# Mutations in an antibody Fv directed at a helix-turn-helix protein

The site on this helix-turn-helix domain-containing protein from Pseudomonadota poses a problem of mixed chemistry. Lysines and arginine lie close to aspartates and aliphatic side chains, so an antibody must complement both charges while covering the nonpolar surface between them.

Target sequence: MRPTTFECLLAHFAGTPMLPIEAVAKYLDIDKDTLISKIHRRKISFTYFRATDGQKGKKFVMVADLADHIDNCREKALEQMAKFPSFAATSEENNSKSE

Starting Fv: VH: EVKLHQSGAELVNPGASVKISCKAPGYTNIYDDIEWVKQRPGHGLEWIGEINLGNGETNYNEKFKDKATFTADTSSNTAYMQLSSLTSDDSAVYYCAKDNMKYWGQGTTVTVSS VL: DIELTQSPSSMYASLGERVTITCKASQDIQDLLNWFQQKPGKSPKTLIYHSDKLADGVPSRFSGSGSGQDYSLIISSLEFEDMGIYYCLQAASLPSTFGGGTKLELK

Modelled complex:
């Protein structure tokens, strides 16, 4: 049984259950301010929270939520690939739903 | 510096359609949105909507939902906006923009003749 | 839709003057406000993003401030090249919306 996306992310991030949004932006290869805007526009399914009171407090994302986002991205990619009849790769796509 | 390149000016008849291209440099990922903006003299800037270059997902401003149609060609990193059923109100400069509007194309002037 | 009200709609200012342009949102936009400069015949140029972050290559005389619903663009010492139209944009909610613009002219 291969590890879940969540288990892989925990291993990559030294077991930390939440990440600064800067680390999430770097990991996803997206500008931080663009990421924040997409979260507010509901274009990304995960959200951030602040560990301190105040509008300028540091923003964090739960690793579990990042893992769910990654799994959802994979599922959407497999759906797009299924629209092209010449698509032949099957082994990883057959495990596209994770829970 | 990131440069977005748009197709050239269009002079078109009322009722026709026009398709504007916007080529972004470099690599595309699932977070690369191209946003489209309309500018008419005296009307400022209006957000038309956006398309994701990586997966083709779109969001339209309701005002433009029946006017504009976005498509993308991921292999050439190019977004397209088609404007249909053109009227004089559609005469404007149209911009594409990227990365939360940090980078703008040079603009494409569409003139709908009388 | 989130409405942005820019003030003033136009203004005259002298070289070296401190200029302040304001943008008021109809609801809290959590610092997701950008400022742009547009010169005649040119595309808009990003000055400030995320309320107070200076874009690359923009002179340090430009700054942004504000929170919640109230935001300002500040030019600490006006230069001739700063003439043009300034716009704010909210990136917090779809559809993205622009302020009506502020035309800055030399006195």

All structures and binding outcomes here are computational predictions, not measurements. Numbering runs sequentially along each chain. Antibody residues are labelled VH or VL, and unlabelled residues belong to the target.

In the starting model, VH Tyr31 lies against Leu28, Ile30, Ile44 and His69, while VH carboxylates pair with Lys38, Arg41 and Lys43. VL covers the helix from Asp33 to Arg41. Each variant is made from, and compared with, the current lead, initially the starting Fv.

## 1. VL H50N and VL A91S

This variant ranks about level with the starting Fv, which stays the lead. VL Asn50 reproduces the histidine's packing and hydrogen bond with Asp33. VL Ser91 keeps the backbone bond to Ser37 and adds one to Arg41, but hydrogen bonds to Asp29, Thr34 and Tyr48 lapse elsewhere, possibly offsetting the gain.

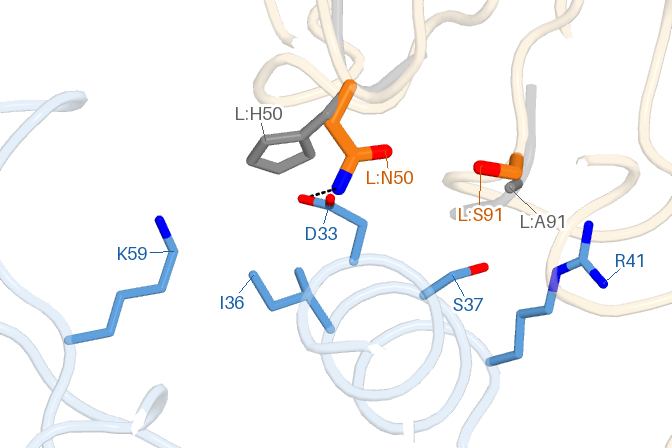
VL H50N and VL A91S near Asp33, Ser37 and Arg41, with old side chains gray, new ones orange and target residues blue. Here and below, any dashes link polar atoms that lie close in one sampled model; the description keeps to bonds found in a majority of the models.

## 2. VL Q30H and VL S93A

The calculation favors this pair, and it becomes the current lead. VL His30 still rests against His40 but gives up the glutamine's hydrogen bonds to His40 and Tyr48. VL residue 93 only grazes Arg41 in either form. VH Asn100 gains a hydrogen bond to Ser37, while Arg41 loses its salt bridges to VH Glu35 and VH Glu50, and Thr34 its bond to VH Asp99. These contacts do not readily explain the improvement.

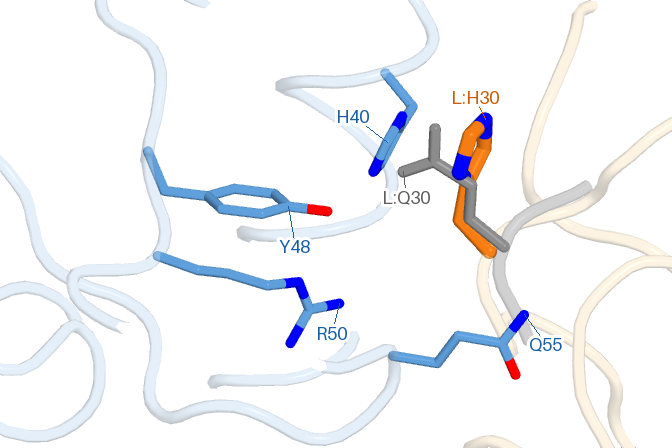
VL Q30H near His40 and Tyr48.

## 3. VL D31Q and VL A92V

The variant ranks worse and is set aside. In the lead, VL Asp31 forms a salt bridge with Lys56, and VL Ala92 just reaches His40 and Arg41. No reliable binding mode emerges after mutation. Removing the charge opposite Lys56 is a plausible cause, although the mutations are not separated here.

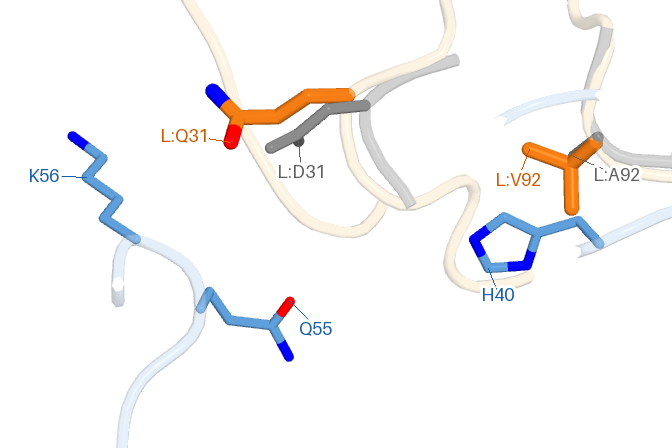
VL D31Q and VL A92V near His40, Gln55 and Lys56.

## 4. VL D31Y

On its own, VL D31Y is disfavored, so the lead is unchanged. Tyrosine cannot replace the salt bridge to Lys56, and the complex cannot be modelled with confidence. Since glutamine and tyrosine differ in shape but both lack charge, the carboxylate probably matters.

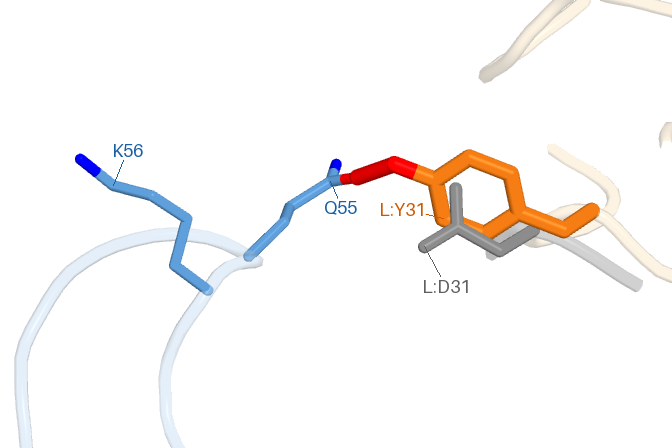
VL D31Y near Gln55 and Lys56.

## 5. VH Y31H and VL L32W

Together these mutations rank far worse and are dropped. In the lead, VH Tyr31 covers Leu28, Ile30, Ile44 and His69 and hydrogen-bonds to His69, while VL Leu32 fits against Ile36, Ser37 and His40. The variant's placement is uncertain. A smaller, more polar histidine may underfill the first patch, and tryptophan may crowd the second.

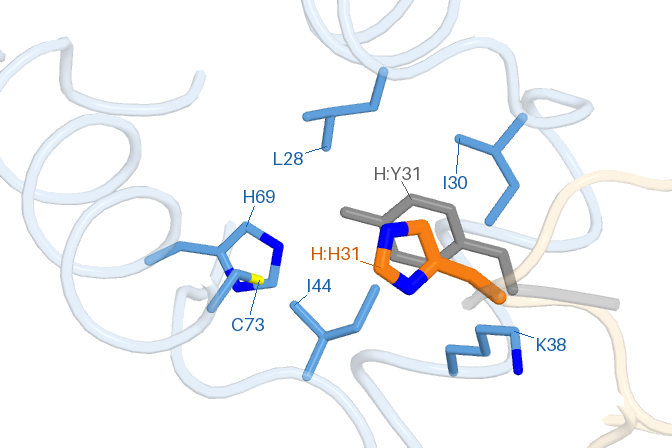
VH Y31H among Leu28, Ile30, Ile44 and His69, with the variant superimposed on the earlier design's pose.

## 6. VH E50Q and VL A92V

The ranking is essentially unchanged, and the lead stands. VH Gln50 loses the glutamate's salt bridge to Lys43, as does the unmutated VH Asp33, but VH Glu57 and VH Asn59 take up that lysine, which may compensate. VL Val92 now packs against His40, while VL Leu32 leaves it. Tolerance of valine here also points toward VL D31Q as the liability in variant 3.

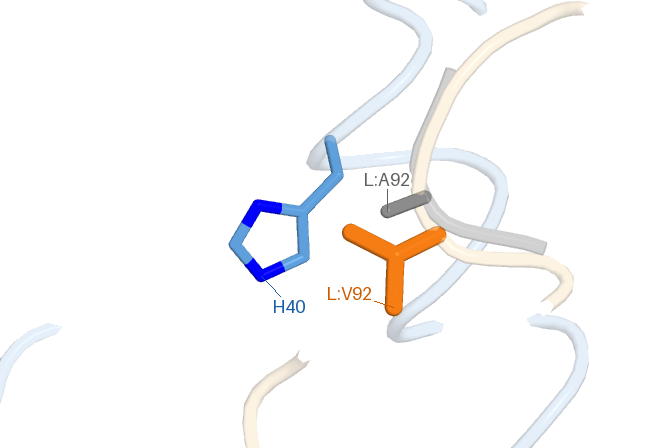
VL A92V beside His40.

## 7. VH D99S

This single mutation ranks better and is carried forward. VH Asp99 only brushes Thr34, and the serine makes similarly light contact with Asp31 and Thr34. VH Lys102 gains a salt bridge to Asp33, although VL His50 loses its hydrogen bond there. Removing a carboxylate near the acidic Asp31 and Asp33 probably eases repulsion and frees VH Lys102 to engage both.

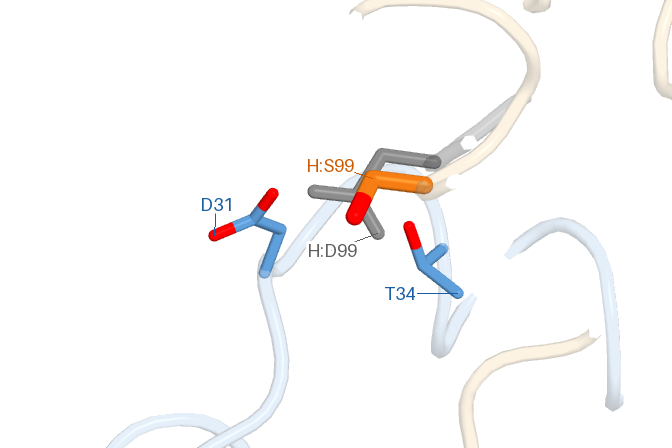
VH D99S near Asp31 and Thr34.

## 8. VL L32N and VL H50I

The calculation strongly disfavors this variant, which is discarded. VL Leu32 packs against Ile36, Ser37 and His40 in the lead, and VL His50 against Asp33. The mutations put an amide beside an isoleucine and a hydrocarbon beside a carboxylate. Either mismatch could be responsible, but there is no dependable model to inspect.

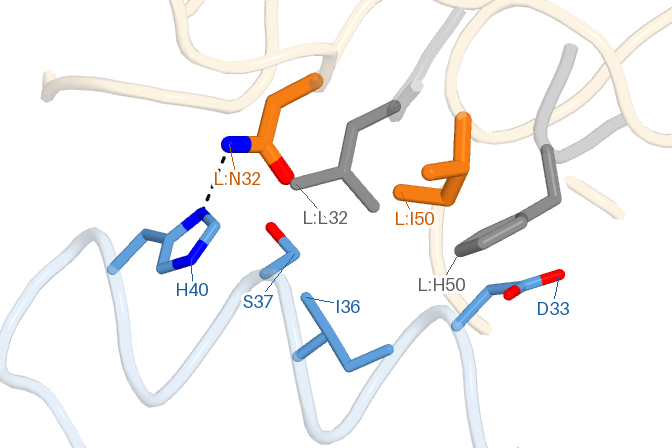
VL L32N and VL H50I near Asp33, Ile36, Ser37 and His40.

## 9. VH E50R and VH K102I

This combination ranks far below the lead and is not kept. VH Glu50 pairs with Lys43 in the lead, and VH Lys102 with Asp31 and Asp33. Arginine would bring positive charge toward a basic patch, while isoleucine would deprive the aspartates of their counterion. The variant's binding mode is unresolved, so both explanations are inferences.

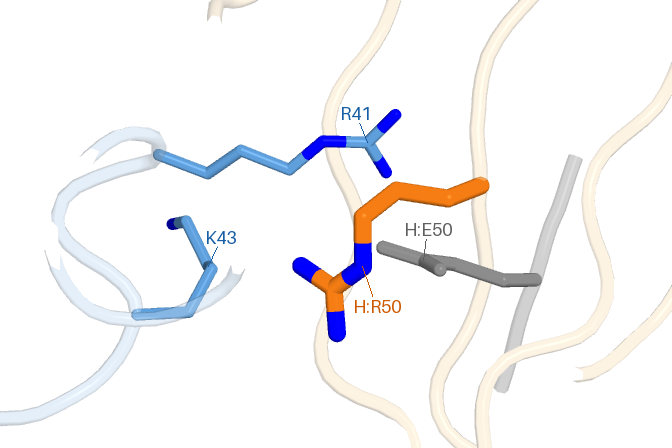
VH E50R near Arg41 and Lys43.

## 10. VH D33N and VH E50V

The pair ranks much worse, leaving the lead in place. It removes the carboxylates that bridge VH Asp33 to Lys38 and Lys43, and VH Glu50 to Lys43. No trustworthy complex is obtained. Neutralizing VH position 50 is tolerated in variant 6, so the cost may lie in losing both charges, in losing VH Asp33 specifically, or in valine's nonpolar character.

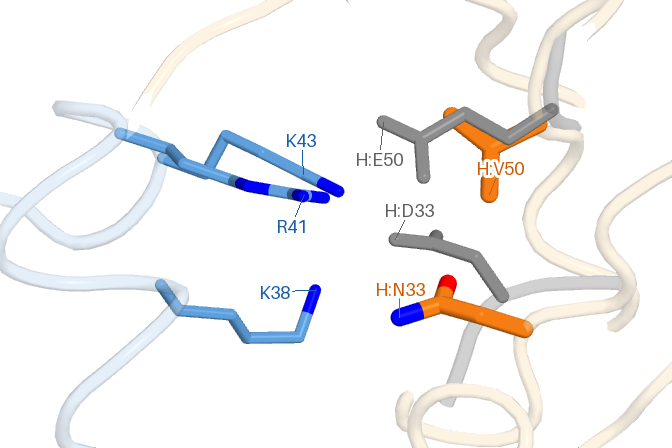
VH D33N and VH E50V near Lys38, Arg41 and Lys43, with the variant overlaid on the earlier design's pose.

## 11. VH Y27F and VH Y31N

These mutations are disfavored and are not retained. Lacking the hydroxyl, VH Phe27 loses the tyrosine's hydrogen bond to Asp29. VH Asn31 bonds to the Leu28 backbone and still touches Ile30, but relinquishes Lys38, Ile44 and His69. VL Leu32 also slips off Ser37. As with histidine, a smaller residue at VH position 31 appears to cover this patch poorly, though neither is tested alone.

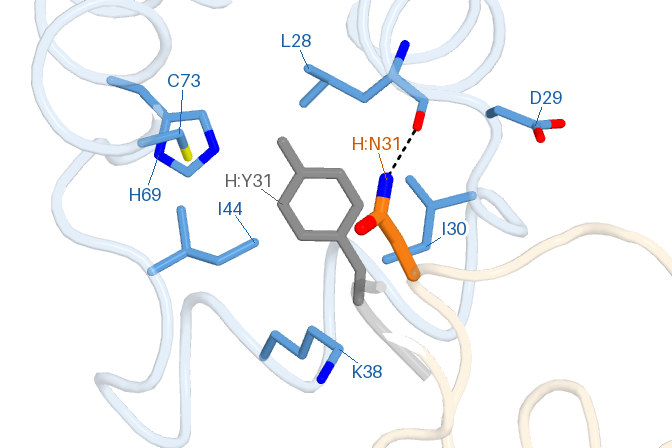
VH Y31N among Leu28, Ile30, Lys38, Ile44 and His69.

## 12. VH N29D and VH N59D

The lead holds, as this variant ranks worse. VH Asn29 hydrogen-bonds to the backbone of Asp29, whereas VH Asp29 scarcely contacts that residue, perhaps because their charges repel. VH Asp59 turns a marginal contact with Lys43 into a salt bridge, but VH Lys102 loses its bridge to Asp33. A new ion pair thus does not guarantee a better prediction.

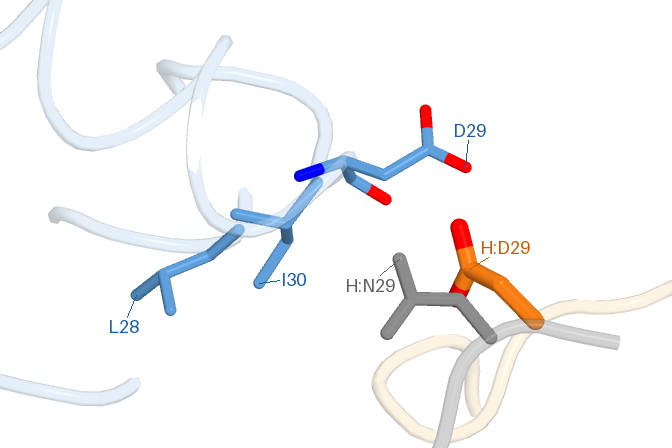
VH N29D near Leu28, Asp29 and Ile30.

## 13. VH G54Y and VL S96T

This variant is favored by the calculation and takes over as the current lead. VH residue 54 makes no persistent target contact as either glycine or tyrosine, and VL Thr96 preserves the serine's hydrogen bond to Arg41. Larger side chains might steady their loops, but the contacts leave the gain unexplained.

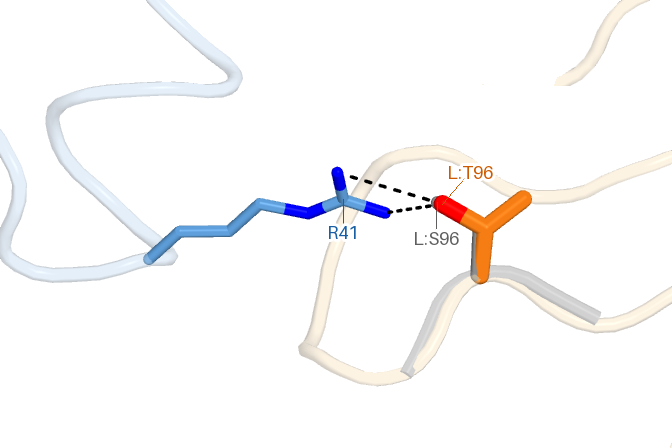
VL S96T beside Arg41.

## 14. VH N29G and VL L94N

Ranking far worse, this pair is rejected. VH Gly29 loses the asparagine's bond to the Asp29 backbone. VL Asn94 packs against Arg41, as the leucine does, and adds a hydrogen bond, but the backbone bond from VL Ala93 to Arg41 disappears. Both replacements of VH Asn29 lose the same interaction, suggesting that it matters, although the VL mutation may contribute.

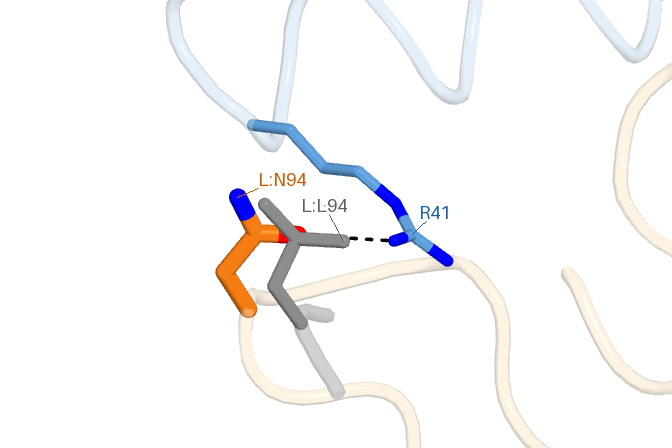
VL L94N beside Arg41.

## 15. VH E50F and VH K102R

The variant is strongly disfavored and the lead is retained. VH Phe50 lies against Lys43 in place of a salt bridge, and VH Asp33 also releases that lysine. Unlike in variant 6, no new polar partner appears, which may account for the difference. VH Arg102 keeps the ion pairs with Asp31 and Asp33 but loses packing against Asp33. Elsewhere, VL Lys53 approaches the like-charged Lys32, and VL Ala93 loses its bond to Arg41.

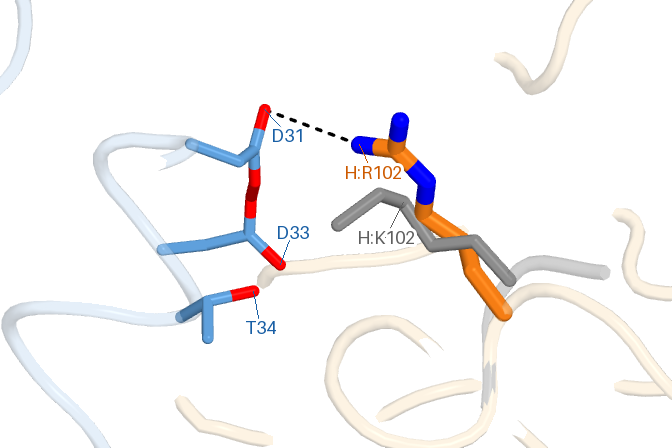
VH K102R near Asp31, Asp33 and Thr34.

## 16. VH M101V and VL A92Q

These mutations rank better, and both enter the current lead. VH residue 101 has no stable target contact before or after. Where VL Ala92 merely skims His40 and Arg41, glutamine both packs against His40 and hydrogen-bonds to it. Its length and amide offer a plausible explanation, though an indirect effect of VH Val101 cannot be excluded.

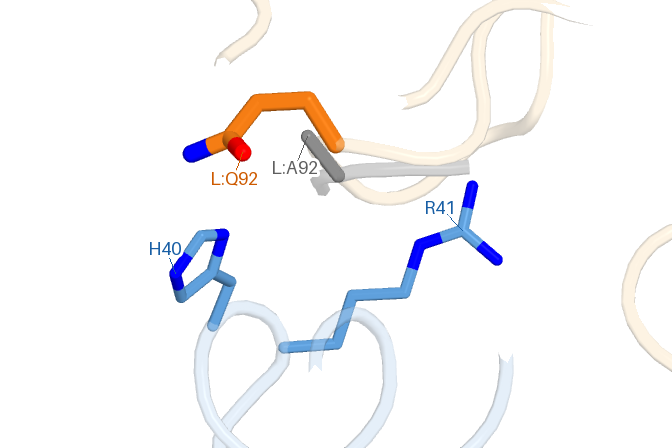
VL A92Q near His40 and Arg41.

## 17. VH N100Y and VL P95L

The calculation ranks this variant far worse, and it is not adopted. VH Tyr100 exchanges the asparagine's hydrogen bond to Ser37 for one to Lys38 and packs against Thr34, Ser37, Lys38 and Arg41. VL Leu95 loses the proline's slight contact with Arg41. VL Leu32 stops packing against Ser37, and VL Leu94 keeps hold of Arg41 through a new backbone bond instead of packing. The bulky ring may displace VL, or losing proline may reshape CDR-L3.

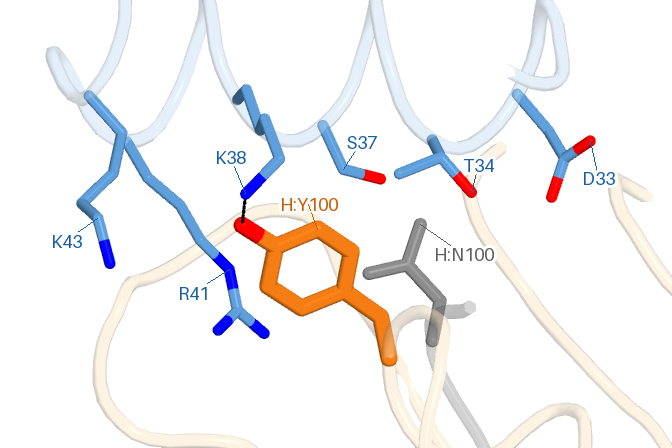
VH N100Y near Thr34, Ser37, Lys38 and Arg41.

## Final design and the preferences of the site

Variant 16 is the best overall and ranks far better than the starting Fv, with moderate confidence in its predicted interface. It carries VH G54Y, D99S and M101V, and VL Q30H, A92Q, S93A and S96T.

Final Fv: VH: EVKLHQSGAELVNPGASVKISCKAPGYTNIYDDIEWVKQRPGHGLEWIGEINLYNGETNYNEKFKDKATFTADTSSNTAYMQLSSLTSDDSAVYYCAKSNVKYWGQGTTVTVSS VL: DIELTQSPSSMYASLGERVTITCKASQDIHDLLNWFQQKPGKSPKTLIYHSDKLADGVPSRFSGSGSGQDYSLIISSLEFEDMGIYYCLQAQALPTTFGGGTKLELK

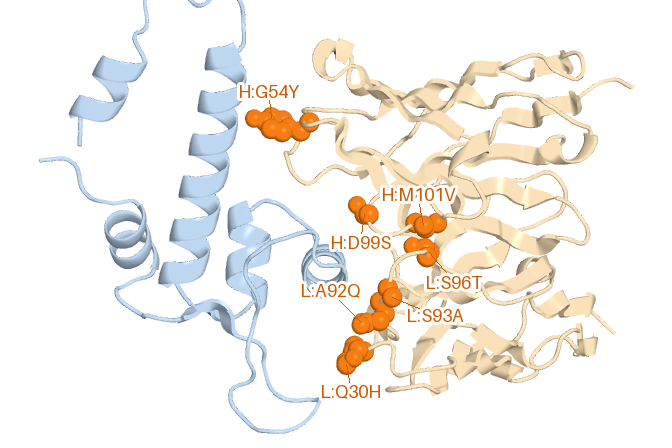
The final complex, with the target pale blue, the Fv pale orange and side chains that differ from the start shown as orange spheres.

The predictions favor a large aromatic residue at VH 31 against Leu28, Ile30, Ile44 and His69, and a medium aliphatic residue at VL 32 against Ile36, Ser37 and His40. They favor carboxylates at VH 33 and VH 50 facing the Lys38 and Lys43 patch, although glutamine at VH 50 is tolerated when other polar groups engage Lys43. Opposite Asp31 and Asp33, the preferred arrangement is lysine at VH 102 and a small neutral residue at VH 99. Aspartate is also favored at VL 31, even though its Lys56 bridge is absent from the final model.

Neutral polar groups complete the modelled interface: VH Tyr27 and VH Asn29 at Asp29, VH Asn100 at Ser37, and VL His30 and VL Gln92 at His40. Arg41 is held by VL Leu94, VL Thr96 and the CDR-L3 backbone.

With the caveat that most mutations are tested in pairs, the calculations argue against shrinking VH Tyr31, making VL Leu32 bulky or polar, placing acids near the target's aspartates, leaving its lysines without polar partners, and adding bulk at VH 100 while removing VL Pro95.